The target was large ribosomal subunit protein uL23 from Ruegeria pomeroyi.

Target sequence: MSAKAQHYDVIRKPIITEKSTMASENGAVVFEVSIDSNKPQIKEAVESLFGVKVKAVNTTITKGKVKRFRGQLGKRKDVKKAYVTLEEGNTIDVSTGL

Starting minibinder: DDELIRDITEAIDYFERKGVDERILRILRRIRRKIRKARDDEEKRREYRRLMYKAMVAGTQALARRAKRRRARRERGEEGEEEEEEEHQ

Predicted structure:
Amino acid sequence: MSAKAQHYDVIRKPIITEKSTMASENGAVVFEVSIDSNKPQIKEAVESLFGVKVKAVNTTITKGKVKRFRGQLGKRKDVKKAYVTLEEGNTIDVSTGL
Amino acid sequence: DDELIRDITEAIDYFERKGVDERILRILRRIRRKIRKARDDEEKRREYRRLMYKAMVAGTQALARRAKRRRARRERGEEGEEEEEEEHQ
Repeated sequence: MSAKAQHYDVIRKPIITEKSTMASENGAVVFEVSIDSNKPQIKEAVESLFGVKVKAVNTTITKGKVKRFRGQLGKRKDVKKAYVTLEEGNTIDVSTGL
Repeated sequence: DDELIRDITEAIDYFERKGVDERILRILRRIRRKIRKARDDEEKRREYRRLMYKAMVAGTQALARRAKRRRARRERGEEGEEEEEEEHQ
């Protein structure tokens, strides 16, 4: 199994929202990542998948909303996000042979 | 079944609303067509997923560069920027 396939399991998808676009003004790209991933795994995956150098990775976990209804707890799925800051001059090449 | 189609369609819709570089939109639409054609080819779908992610990130970076350019213009006192950034309603 190639390392590239493993990296797809770490990087779930880019997050494209107004908030994530604002983060990009500061050089960060936001990804939803595997809840079990760590910063080194995320850095390696991004560098491998996109051919860029990563300056920093900051993660946050958005807890699934704990719904208390009639005294019983229900929880939606947690989402882990990674704010990946790219080194200066690193851009993602979208020239593809599609 | 087609989570990739949902994700790429949402990205296309968002980028269209923001007016991102048309080249990026054309790439995303082409990838969407390829994903639709490769319903039974997991290897191709995985590669198209990678290409989709690259284009989505590129689009976000293009919007960020545009936003930085607008901010720089505002700092130079460009008079064309009516205070619509806060009260556009």

All structures and binding effects described here were predicted by computation, and none was measured.

## Variant 1: F15L, L63V

In the binder, Phe15 on helix 1 rested against target Ile16, while Leu63 on helix 3 grazed target Thr21. Shrinking both was predicted to be neutral, so the starting design remained the incumbent. Leu15 lost Ile16 and Val63 settled against Thr21, perhaps an even trade.

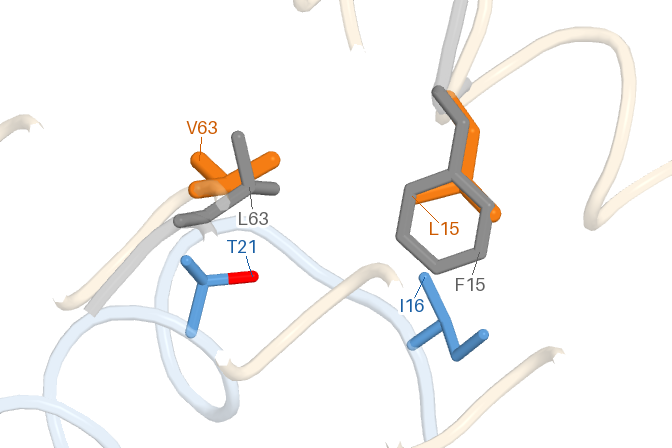
F15L and L63V near target Ile16 and Thr21, with old side chains gray, new ones orange and target residues blue. Only one of the repeated predictions is pictured each time, with dashes for its possible hydrogen bonds; the description keeps to bonds found in a majority of the models.

## Variant 2: K54A, T60I

On helix 3, Lys54 lay against target Phe50 and Ile92 and hydrogen-bonded to the Asp93 backbone; Thr60 skimmed target Ile16, Ser20, Thr21 and Ser24. Predicted binding hardly changed. Ala54 kept only Phe50, but Ile60 packed against Ile16, which may have compensated.

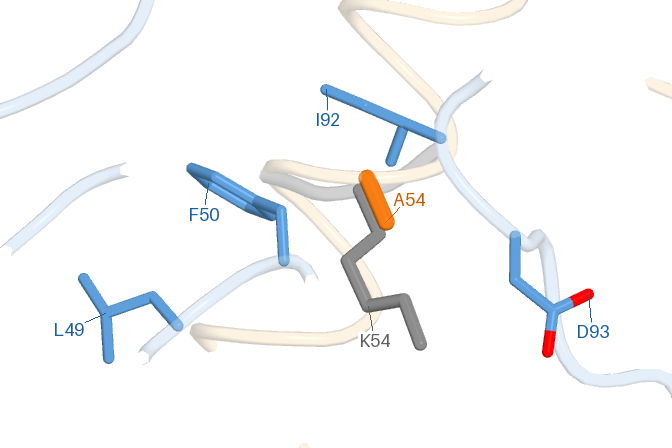
K54A with target Phe50, Ile92 and Asp93.

## Variant 3: R49M, R50E

These helix 3 arginines contacted target Tyr8 and Leu49, respectively. By the model, the variant was about as likely to bind as the incumbent. Met49 disengaged, while Glu50 met Tyr8 and formed a salt bridge with target Lys4. Other contacts came and went, apparently cancelling out.

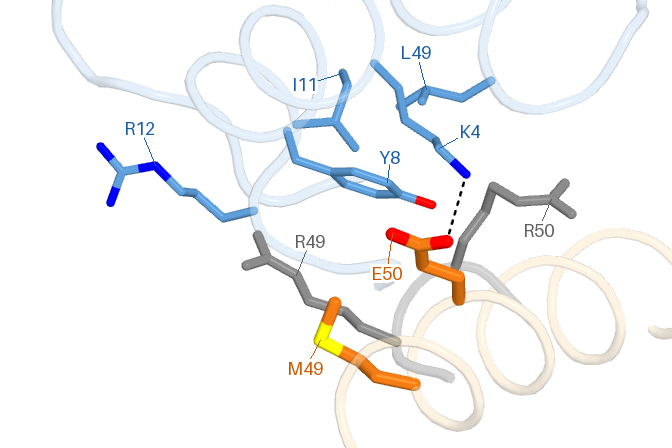
R49M and R50E with target Lys4, Tyr8 and Leu49.

## Variant 4: K68N, R71H

Farther along helix 3, Lys68 brushed target Glu25 and Arg71 formed a salt bridge with it. The mutations were predicted to be neutral. The bridge disappeared, possibly offset by Asn68 leaning on Glu25 and hydrogen-bonding to its backbone.

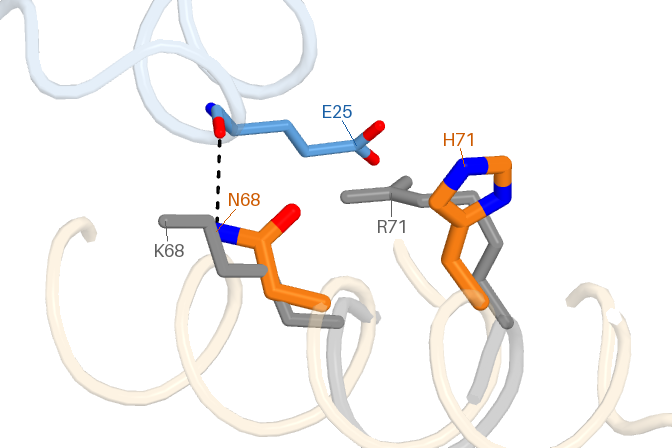
K68N and R71H beside target Glu25.

## Variant 5: I5V, R46M

Ile5 on helix 1 had no lasting target contact, and Arg46 on helix 3 lay against target Tyr8. Expected binding stayed level. Val5 remained off the interface, Met46 covered target Lys4, Ala5 and Tyr8, and binder Glu47 paired with Lys4. Extra contact here seemed to offer little.

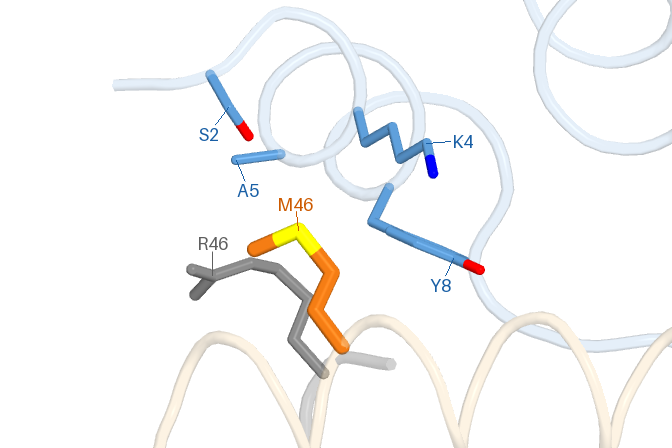
R46M with target Lys4, Ala5 and Tyr8.

## Variant 6: A67R, K68M

Ala67 and Lys68, on helix 3, both made only glancing contact with target Glu25. The variant was predicted to bind more tightly and became the incumbent. Both new side chains packed against Glu25, and Arg67 added a salt bridge to it. Elsewhere, binder Tyr14 gained a hydrogen bond to the target Glu18 backbone. Arginine's reach and charge plausibly suited the acidic site, although neither mutation was tested alone.

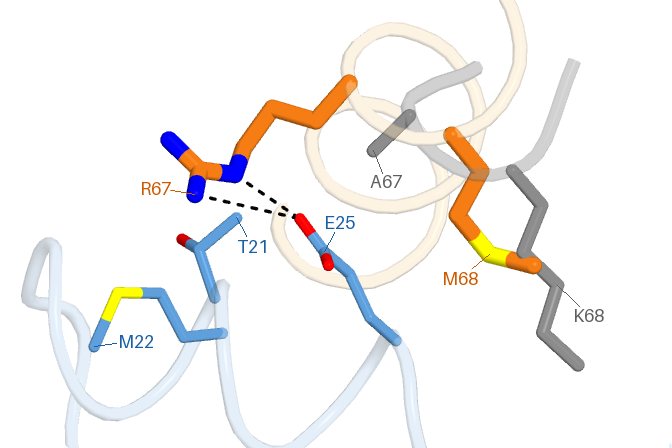
A67R and K68M with target Thr21, Met22 and Glu25.

## Variant 7: D7M, L63N

Asp7 on helix 1 formed a salt bridge with target Lys13, and Leu63 just reached target Thr21. Replacing them left predicted affinity about the same, and neither mutation was kept. Met7 lay along Lys13 and Asn63 against Thr21, suggesting that packing could substitute for the charge pair.

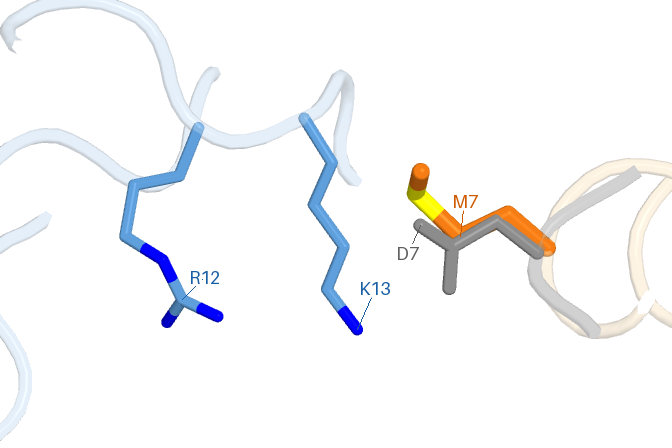
D7M beside target Arg12 and Lys13.

## Variant 8: Y14F, T60I

Tyr14 on helix 1 covered target Ile16 and Thr17 and hydrogen-bonded to the Glu18 backbone, while Thr60 contacted target Thr21. The pair was predicted to be neutral, and the incumbent stood. Phe14 touched all three partners without the hydrogen bond; Ile60 spanned Ile16 and Thr21, perhaps making up the difference.

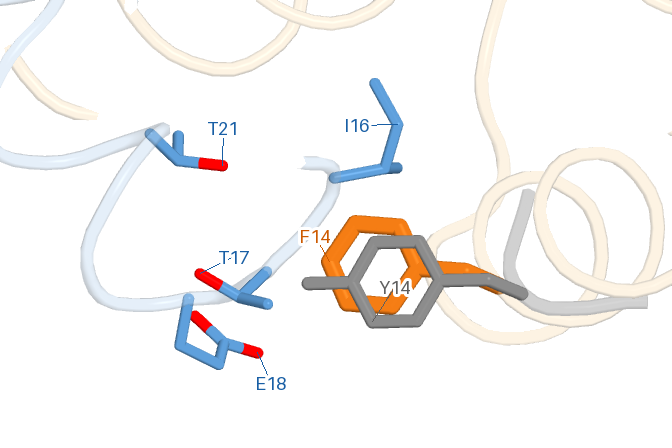
Y14F with target Ile16, Thr17 and Glu18.

## Variant 9: D7I, K54I

Asp7 still paired with target Lys13, and Lys54 met target Phe50, Ile92 and the Asp93 backbone. Expected to be a stronger binder, this variant took over as incumbent. Ile7 rested on Lys13, while Ile54 gave up the hydrogen bond but packed against target Phe50, Ile92, Asp93 and Val94. A branched hydrocarbon probably suited that largely nonpolar patch, though Ile7 may share the credit.

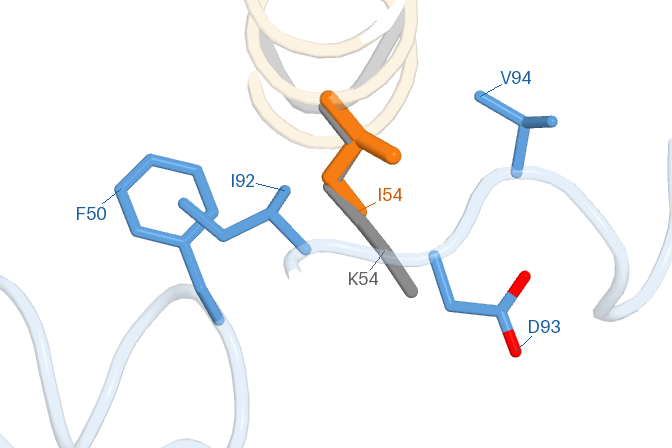
K54I among target Phe50, Ile92, Asp93 and Val94.

## Variant 10: V57I, M68K

Val57, midway along helix 3, sat among target Pro14, Val29, Phe31 and Ile92, and Met68 lay on target Glu25. The variant was far less likely to bind, by the model, and was dropped. It could not be placed reliably on the target, leaving no contacts to explain the loss.

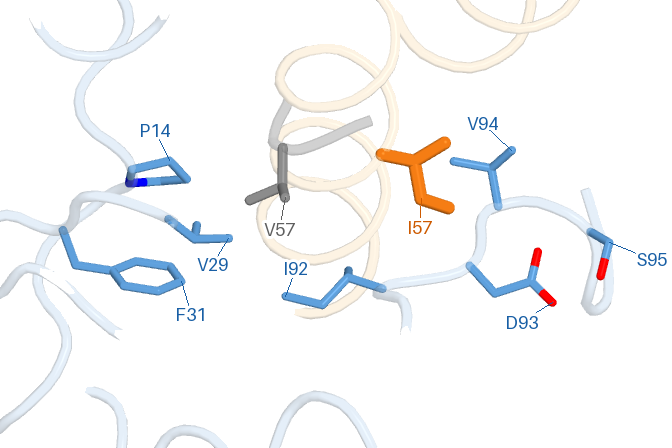
V57I, overlaid on the earlier design's pose, with target Pro14, Val29, Phe31 and Ile92.

## Variant 11: F15I, R67Y

Phe15 contacted target Ile16, and Arg67 now formed salt bridges with target Glu18 and Glu25. Together the mutations were predicted to be strongly deleterious, and they were discarded. Ile15 lost its contact, and Tyr67 touched Glu25 without either bridge. Since losing Phe15 had been tolerated in variant 1, the missing charge was the likelier cause.

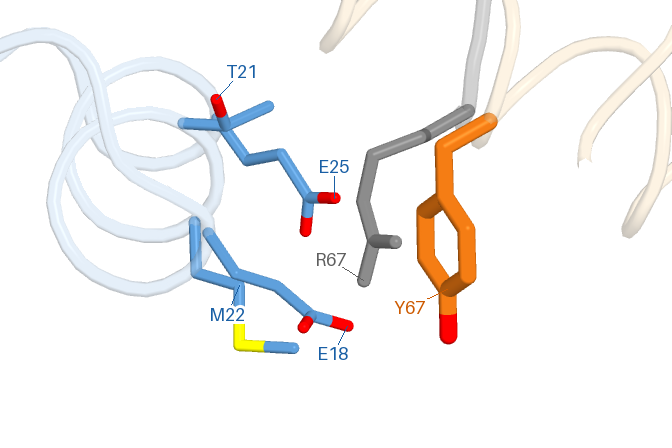
R67Y with target Glu18 and Glu25.

## Variant 12: E47F, L51P

Early in helix 3, Glu47 grazed target Lys4 and Leu51 leaned on target Leu98. This variant was predicted to bind more weakly and was set aside. Neither new residue held a target contact, and binder Arg46 lost target Tyr8. Proline, lacking a backbone amide hydrogen, may also have disturbed the helix.

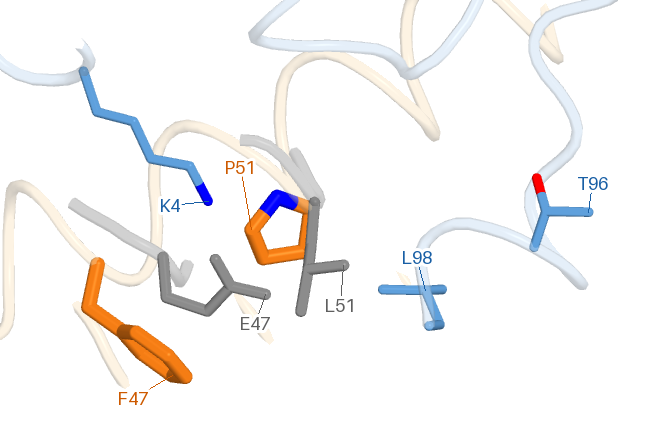
E47F and L51P with target Lys4, Thr96 and Leu98.

## Variant 13: Y14H, A55E

Tyr14 engaged target Ile16, Thr17 and Glu18, while Ala55 on helix 3 lightly touched target Val94. The result was expected to be a much weaker binder, so the incumbent stayed. The binder sat differently, with His14 disengaged and Glu55 against target Pro14. Losing the tyrosine's packing or introducing charge beside Val94 could have displaced it.

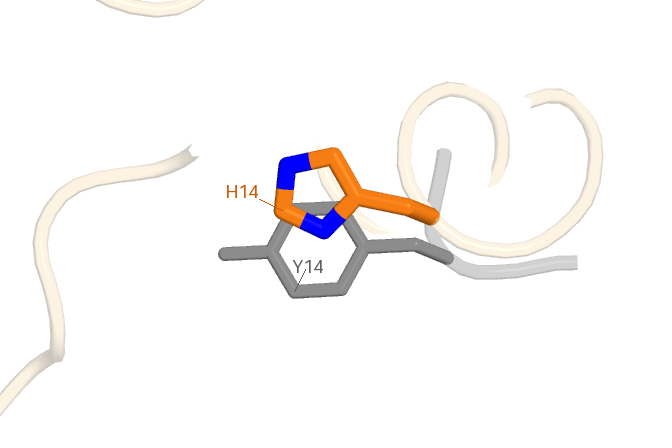
Y14H, with the old binder overlaid on the new pose and no target residue close enough to draw.

## Variant 14: Y14F, I54M

Tyr14 hydrogen-bonded to the target Glu18 backbone, and Ile54 covered target Phe50 and Ile92 through Val94. The pair was predicted to be deleterious and was not kept. Phe14 retained target Ile16 and Thr17 but lost the bond, and Met54 reached only Phe50 and Ile92. Y14F had been tolerated in variant 8, which pointed toward methionine's poorer fit, although T60I might have masked a cost there.

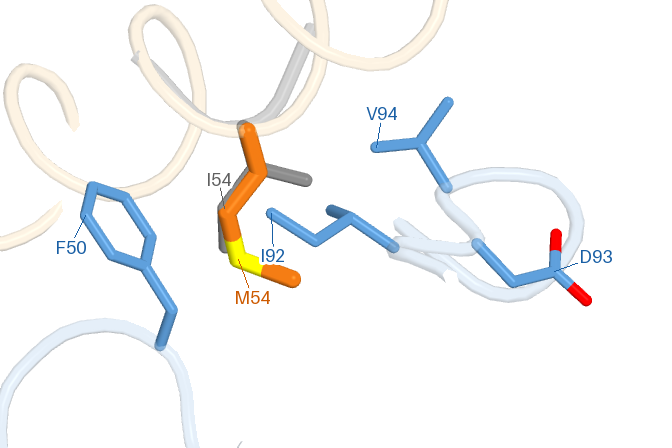
I54M among target Phe50, Ile92, Asp93 and Val94.

## Variant 15: R49A, R67H

Arg49 lay on target Tyr8 and hydrogen-bonded to the target Arg12 backbone; Arg67 bridged target Glu18 and Glu25. Much weaker binding was predicted, and the incumbent remained. Ala49 left the interface, while His67 kept packing and a hydrogen bond with Glu25 but no salt bridge. Shorter and mostly uncharged, histidine was probably a poor substitute, though R49A may have contributed.

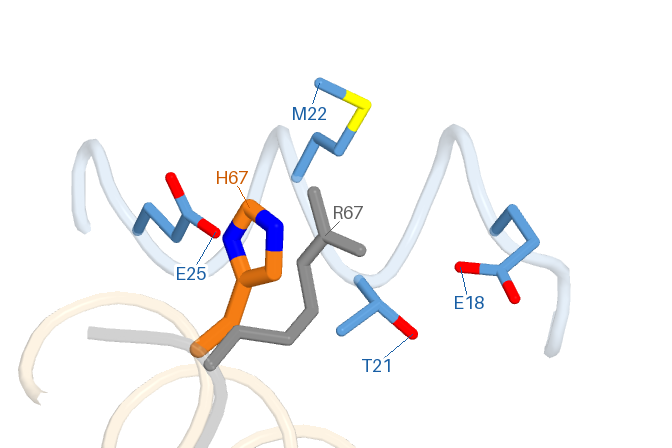
R67H with target Glu18 and Glu25.

## Variant 16: V57I, E85A

Val57 faced target Pro14, Val29, Phe31 and Ile92, whereas Glu85, in a loop near the binder's end, had no stable partner on the target. The mutations were predicted to be beneficial and were carried forward. Ile57 kept those contacts and added target Phe50, while Ala85 stayed clear, so better filling of the hydrophobic patch was the likely reason. That cast suspicion on M68K in variant 10, at least in that combination, since the starting design had accommodated Lys68.

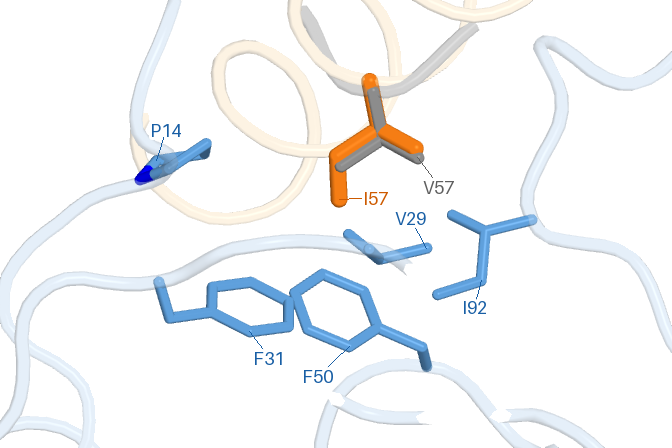
V57I among target Pro14, Val29, Phe31, Phe50 and Ile92.

## Variant 17: L63Q, R67Q

Leu63 brushed target Thr21, and Arg67 held its salt bridge to target Glu25. By the model, the double glutamine variant was far less likely to bind, and it was rejected. No dependable binding arrangement emerged, so blaming the lost charge remained an inference from variants 11 and 15.

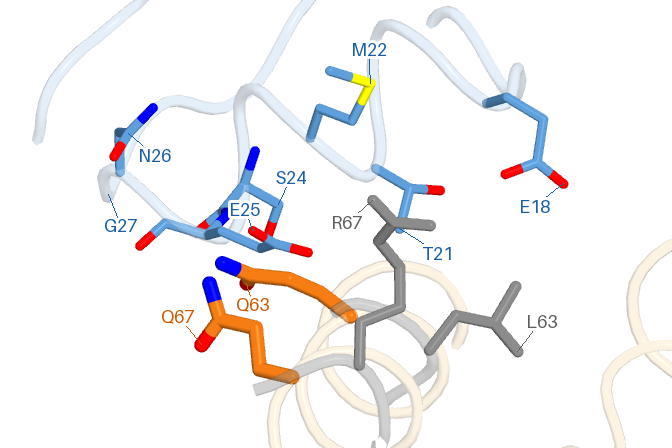
L63Q and R67Q, overlaid on the earlier design's pose, with target Glu18, Thr21 and Glu25.

## What the target wants

The best design was variant 16, which carried D7I, K54I, V57I, A67R, K68M and E85A and was predicted to bind far more tightly than the start.

Final sequence: DDELIRIITEAIDYFERKGVDERILRILRRIRRKIRKARDDEEKRREYRRLMYIAMIAGTQALARRRMRRRARRERGEEGEEEEAEEHQ

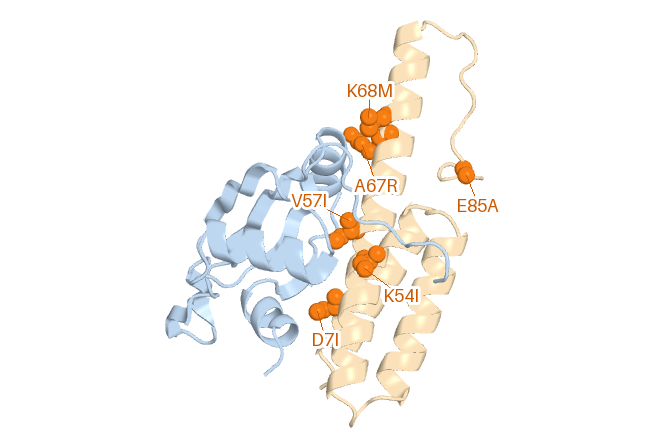
The final complex, with the target pale blue, the binder pale orange and side chains that differ from the start as orange spheres.

The predictions favored a hydrophobic center on binder helix 3, with isoleucines at 54 and 57 against the target patch formed by Pro14, Val29, Phe31, Phe50, Ile92 and Val94. Binder Tyr53 and Met56 adjoined them but were never varied. Toward target Glu25, the preference was for a long, positively charged arginine at 67, with methionine at 68. On helix 1, a tyrosine or phenylalanine ring at 14 covered target Ile16 and Thr17, and position 7 could be nonpolar against target Lys13.

The predictions argued most consistently against replacing Arg67. They also cautioned against Pro51, Met54 with Phe14, His14 with Glu55, and Lys68 with Ile57 in the binder, though every mutation was judged as part of a pair. Rearranging contacts around target Lys4 and Tyr8 brought no predicted gain.